# Editing a nanobody against the SWIRM domain of Laf1

The starting design was a 117-residue nanobody that sat across a largely helical face of its target, the SWIRM domain of Laf1 from Schizosaccharomyces pombe. All structures and outcomes here came from computational prediction, and none was confirmed by experiment.

Target sequence: LRSEWKGPPLDLSNDENRHLLHPAELQLAATLRLPCLVYLDNKRRIFAEWHNRRTQGLSFRKTDAQRASRVDVNKASRLWKAFHDEGFFDD

Starting nanobody: EVQLVESGGGLVQPGRSLTLSCAASGFTSSILSMGWYRQAPGKQRELVAAIFRELTMYADSVKGRFTISRDNAKNSIYLQMNSLRPEDTALYYCAAVVKGTKLLAYWGQGTQVTVSS

Residues are numbered sequentially along each chain, without an antibody numbering scheme.

The binder's CDR2 loop laid Phe52, Leu55 and Met57 around target Phe47, while Ser33 in CDR1 met target Trp50 and His51. CDR3 ran past target Arg54, Thr55 and Gly57. The framework took part too: its Tyr37 hydrogen-bonded to target His51 and Thr55, and salt bridges joined its Asp60 to target Arg45 and Arg70, and its Lys63 to target Asp41.

Each variant was made from, and compared with, the best design so far, called the parent sequence.

## 1. F52D

The CDR2 edit F52D ranked worse and was dropped. Binder Phe52 had nestled against target Phe47, Trp50 and Phe88, whereas the aspartate variant could not be placed reliably. A short, charged side chain was probably a poor partner for these aromatic rings.

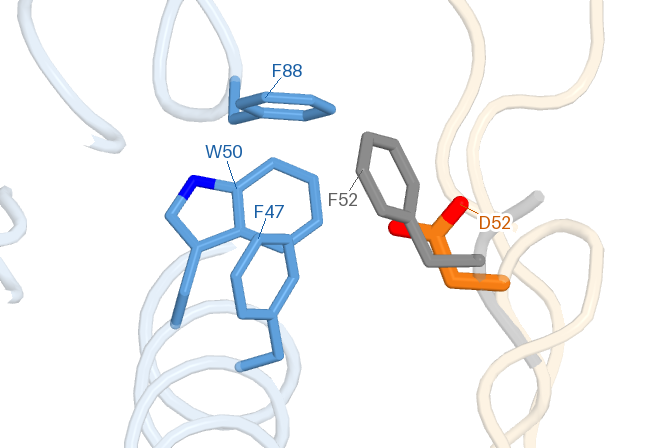
F52D beside target Phe47, Trp50 and Phe88, with the old side chain in gray, the new one in orange and target residues in blue. In every panel, a dashed line is a polar contact in that particular model; the text counts only contacts that most of the models share.

## 2. T56W

With T56W in CDR2, the modelled interaction got weaker, so threonine stayed. Both residues hydrogen-bonded to target Arg44 through the backbone. The indole added bulk without a new contact, but the contacts did not explain the decline.

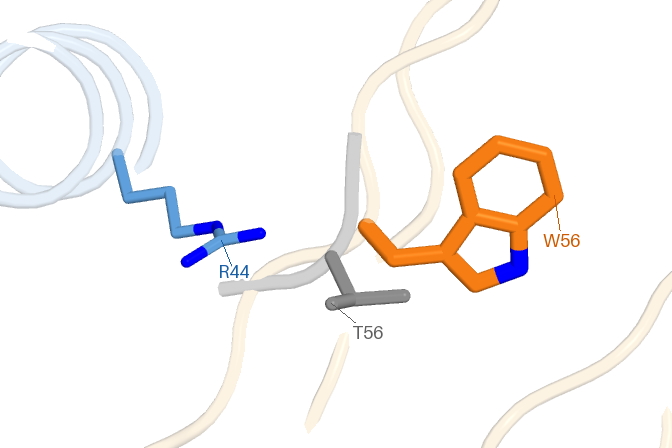
T56W beside target Arg44.

## 3. S33G

S33G, in CDR1, was predicted to impair binding severely and was discarded. Binder Ser33 had rested against target Trp50 and hydrogen-bonded to His51; with glycine, no dependable arrangement emerged. Removing the hydroxyl and loosening the backbone may both have mattered.

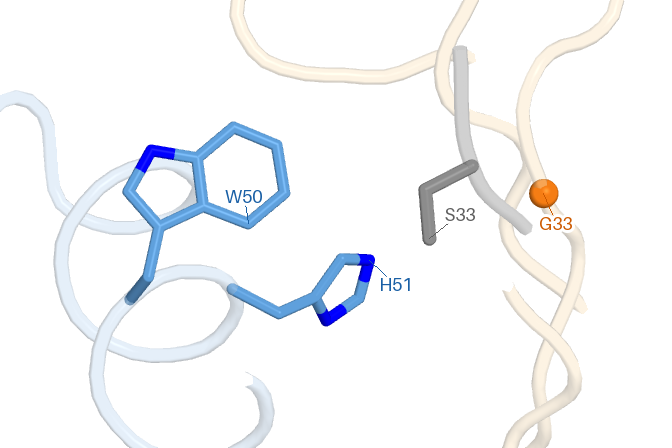
S33G with target Trp50 and His51.

## 4. G35I and L103D

Pairing G35I in CDR1 with L103D in CDR3 ranked far worse, and neither was kept. Binder Gly35 had grazed target His51, and Leu103 had lain against target Gly57. The variant's placement was uncertain. Isoleucine may have crowded the histidine, or aspartate may have spoiled a nonpolar contact.

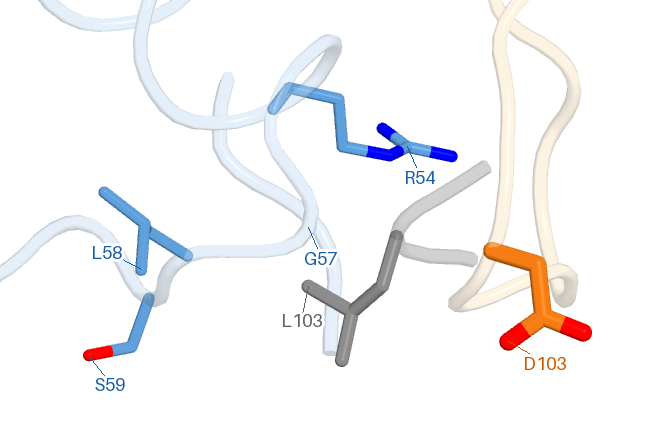
L103D near target Arg54, Gly57, Leu58 and Ser59.

## 5. G35K and R53L

The modelled interaction became much weaker with G35K in CDR1 and R53L in CDR2, leaving the parent sequence unchanged. Lysine put a long, charged chain where glycine had skirted target His51, and leucine replaced an arginine that had leaned on target Phe88. No trustworthy complex resulted. Both edits at binder position 35 were consistent with limited room, but neither was tested alone.

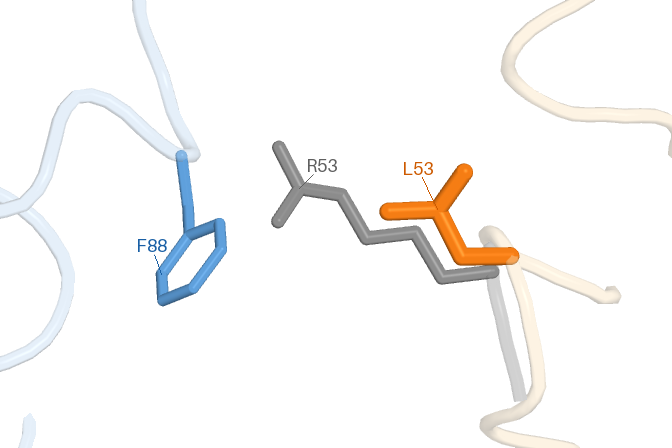
R53L near target Phe88, with the variant overlaid on the parent's pose.

## 6. L55R and L103W

Together, L55R in CDR2 and L103W in CDR3 ranked far worse and were set aside. Binder Leu55 had fitted against target Lys43, Arg44 and Phe47, and binder Leu103 against target Gly57. Arginine beside those positive residues could have been repelled, and tryptophan could have been too large, but without a reliable structure the cause stayed open.

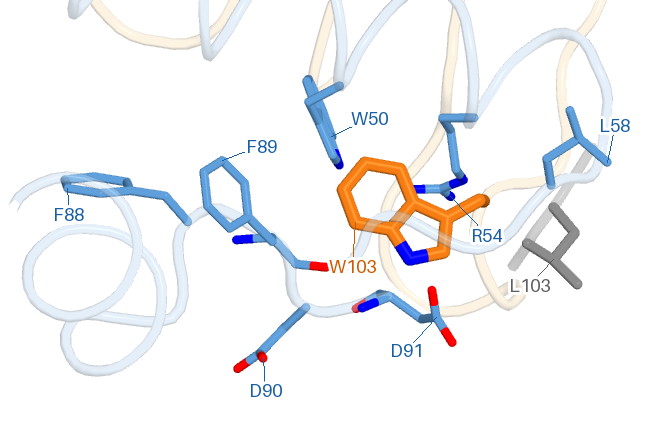
L103W, superimposed on the parent's pose, among target residues including Trp50, Arg54, Leu58 and Phe88.

## 7. S33Q and F52I

S33Q in CDR1 and F52I in CDR2 were predicted to impair binding greatly, so both were dropped. The original residues had each touched target Trp50, with serine also reaching His51 and phenylalanine reaching Phe47 and Phe88. The variant found no clear orientation. A longer polar chain and a missing ring could each have disturbed the fit to this aromatic patch.

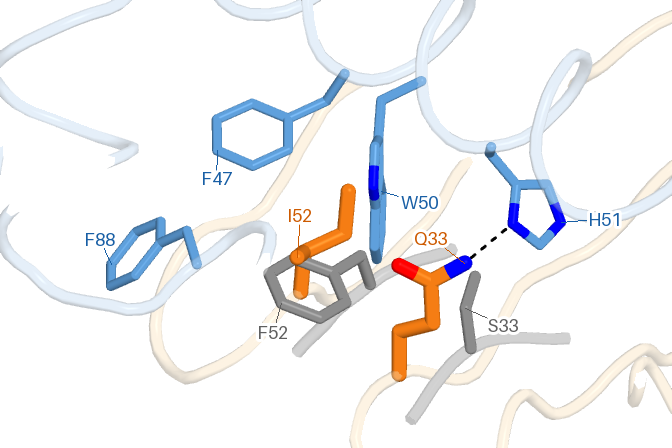
S33Q and F52I with target Phe47, Trp50, His51 and Phe88.

## 8. M57L

M57L in CDR2 ranked worse, and methionine was retained. Leucine still touched target Arg44, Phe47 and Ala48, yet binder Ser33 lost its packing against target Trp50, and binder Thr56 its backbone hydrogen bond to target Arg44. Replacing a flexible chain with a branched one may have shifted the surrounding interface.

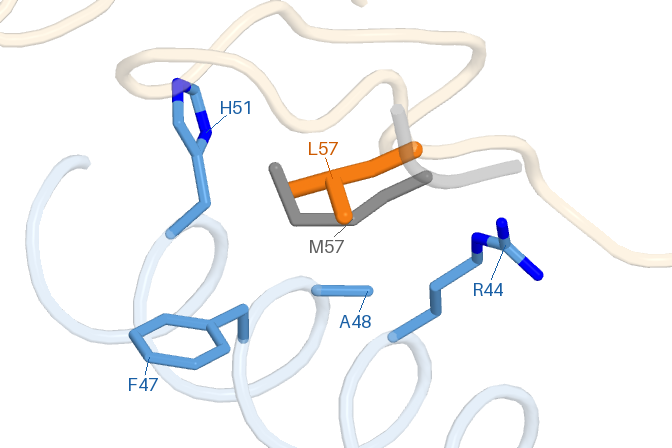
M57L among target Arg44, Phe47, Ala48 and His51.

## 9. M57L and K99F

Combining M57L with the CDR3 edit K99F made the modelled interaction much weaker, and the pair was discarded. Unlike Met57, binder Lys99 had made no consistent target contact, and the variant's contacts could not be established. The drop exceeded that for M57L alone, suggesting an added cost from phenylalanine, perhaps through loop shape.

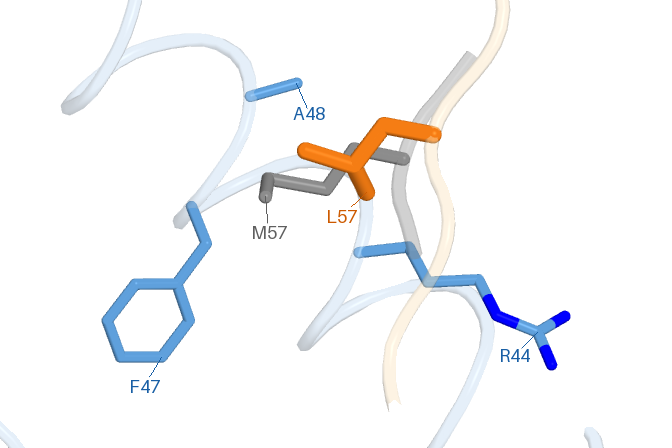
M57L with target Arg44, Phe47 and Ala48.

## 10. L55Y

The CDR2 edit L55Y ranked far worse, so leucine remained. It had sat against target Lys43, Arg44 and Phe47, whereas tyrosine left the binder's position unresolved. Together with the earlier arginine variant, this suggested a site suited to a compact, nonpolar side chain.

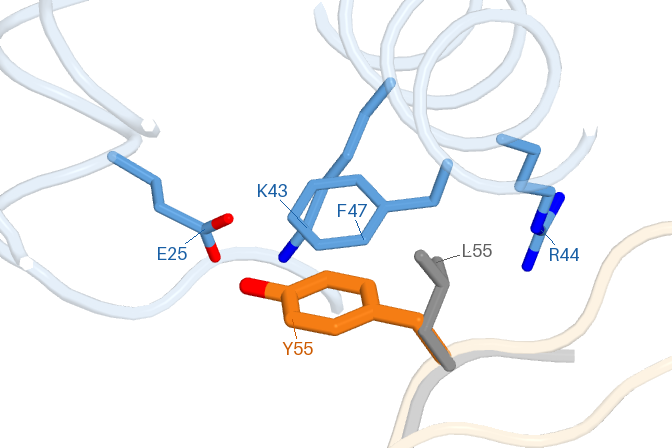
L55Y, overlaid on the parent's pose, near target Glu25, Lys43, Arg44 and Phe47.

## 11. L103Y

L103Y in CDR3 was predicted to improve binding and entered the parent sequence. Tyrosine lay against target Gly57 as leucine had, while target Arg54 gained hydrogen bonds with binder Thr101 and the backbone of binder Leu104. A flat ring can rest on the backbone that glycine leaves exposed, and here it may have steadied the loop.

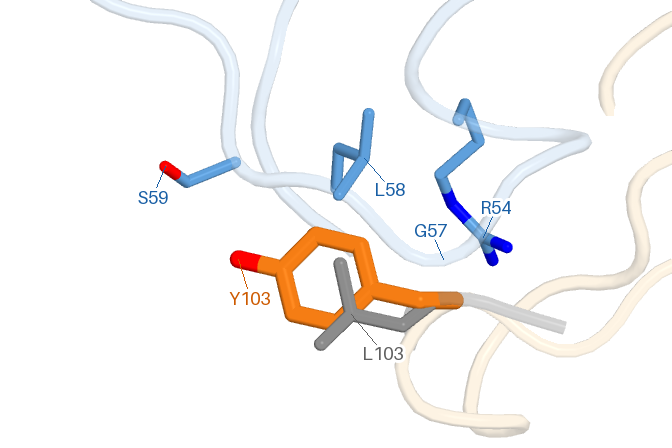
L103Y near target Arg54, Gly57, Leu58 and Ser59.

## 12. V97P and G100T

The CDR3 pair V97P and G100T ranked worse and was not carried forward. Proline kept valine's contact with target Arg54 and added Trp50, His51 and Thr55, while binder Lys99 reached target Asp90. However, threonine lost glycine's backbone hydrogen bond to target Asp91, and the salt bridges of binder Asp60 and Lys63 disappeared. The extra local packing may have come at the expense of the overall fit.

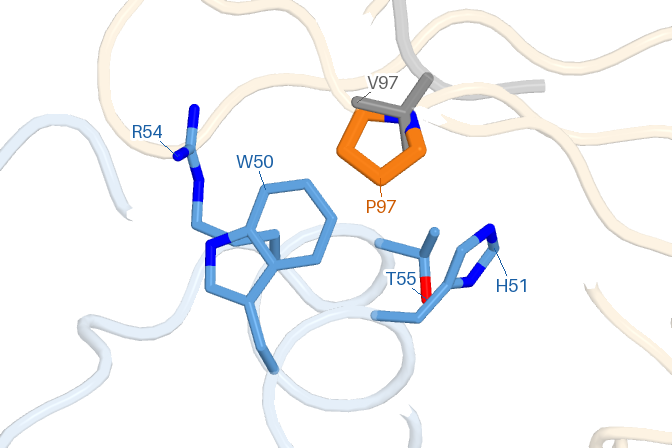
V97P with target Trp50, His51, Arg54 and Thr55.

## 13. S33V and L104Y

With S33V in CDR1 and L104Y in CDR3, the modelled interaction got far weaker, and the parent sequence stood. Valine lacked serine's hydroxyl for bonding to target His51, and tyrosine replaced a leucine whose backbone had bonded to target Arg54. The new complex was too uncertain to interpret. Every variant replacing binder Ser33 had fared badly, although only S33G isolated that position.

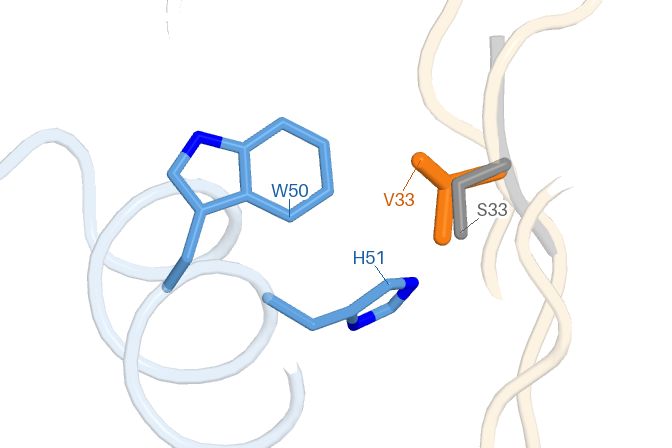
S33V beside target Trp50 and His51, with the variant placed on the parent's pose.

## 14. T101N and Y103L

T101N with the reversion Y103L, both in CDR3, ranked better and became the parent sequence. Binder Thr101 had hydrogen-bonded to target Arg54 and Asp91, whereas asparagine only brushed Arg54 and Asp90. Binder Leu103 scarcely reached target Gly57, and binder Leu104 lost its backbone bond to target Arg54.

The gains lay elsewhere: binder Leu32 settled against target Trp50 and Asp90, and the backbone of binder Gly100 bonded to that aspartate. This variant differed from the start only by T101N, so asparagine probably helped indirectly, by rearranging the loop.

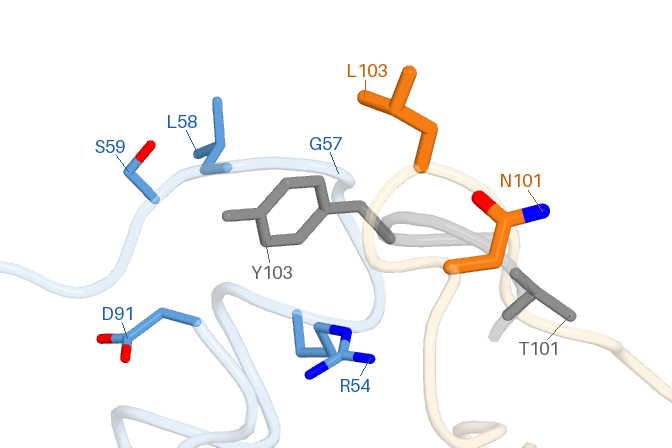
T101N and Y103L near target Arg54, Gly57, Leu58, Ser59 and Asp91.

## 15. V98A and N101G

V98A and N101G in CDR3 were predicted to impair binding and were left behind. Alanine preserved valine's backbone hydrogen bond to target Arg54, but glycine gave up asparagine's light contacts. Binder Lys102 came away from target Arg54, and the salt bridges from binder Asp60 to target Arg45 and binder Lys63 to target Asp41 were lost. Either smaller side chain might have loosened the loop.

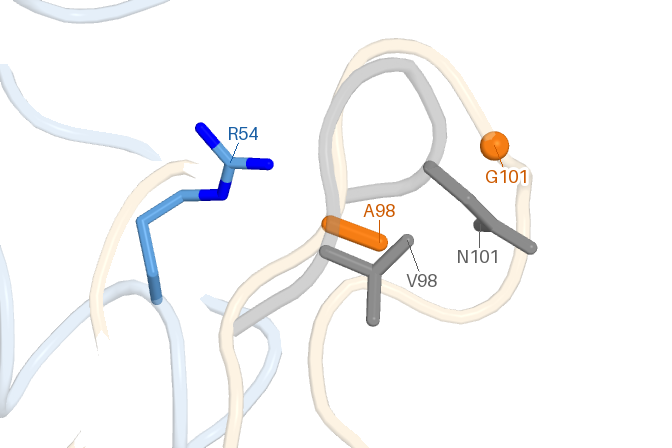
V98A and N101G beside target Arg54.

## 16. L103Y

When L103Y was made again in CDR3, the modelled interaction got stronger, and the edit was kept. Tyrosine turned leucine's glancing touch on target Gly57 into packing, and binder Val97 gained contact with target Thr55. The ring was thus favored with either threonine or asparagine at binder position 101.

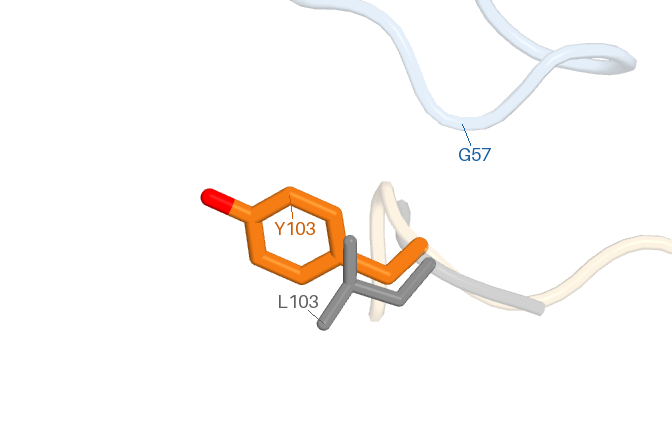
L103Y beside target Gly57.

## 17. N101L

N101L in CDR3 ranked worse, so asparagine stayed. Both residues only grazed target Arg54 and Asp90. Binder Lys102 gained a backbone hydrogen bond to target Arg54, while binder Val97 lost contact with target Thr55. These exchanges offered no clear explanation, though an effect on loop shape remained plausible.

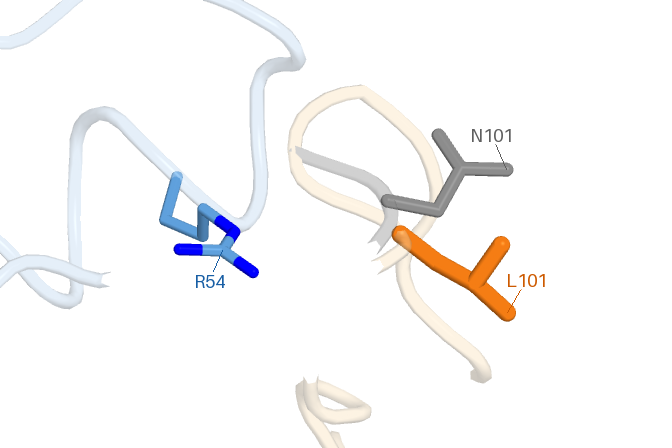
N101L beside target Arg54.

## The resulting design

The best design was variant 16, which carried T101N and L103Y. It ranked far better than the start, and its interface was predicted with confidence.

Final nanobody: EVQLVESGGGLVQPGRSLTLSCAASGFTSSILSMGWYRQAPGKQRELVAAIFRELTMYADSVKGRFTISRDNAKNSIYLQMNSLRPEDTALYYCAAVVKGNKYLAYWGQGTQVTVSS

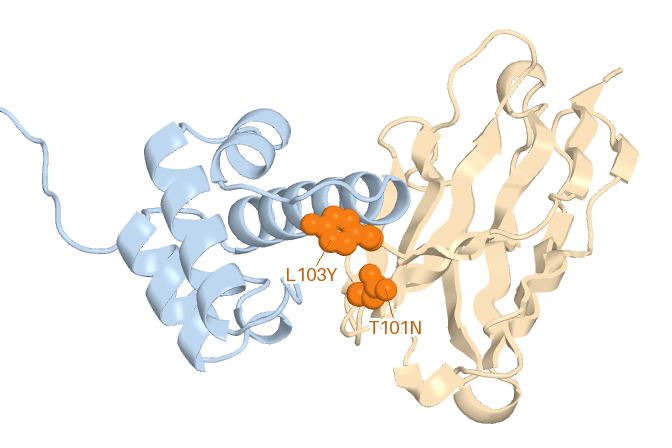
The whole final complex, with the target in pale blue, the binder in pale orange and the side chains changed by T101N and L103Y as orange spheres.

## What this target wants from a binder

The predictions favored preserving the fit around target Phe47, Trp50, His51 and Phe88. On the binder, that meant a small hydrogen-bonding serine at 33, an aromatic phenylalanine at 52, a compact nonpolar leucine at 55 and a flexible methionine at 57. Framework Tyr37, Asp60 and Lys63 supplied polar contacts in the final model, although they were never edited.

The predicted gains came from CDR3, with tyrosine at 103 against target Gly57 and asparagine at 101, which seemed to act through the surrounding loop.

The predictions argued against replacing binder Ser33, charge at 52, larger residues at 55, tryptophan at 56, and leucine at 57 or 101. Bulk at 35 and edits that cost the framework salt bridges also looked unfavorable, though that evidence came only from paired edits.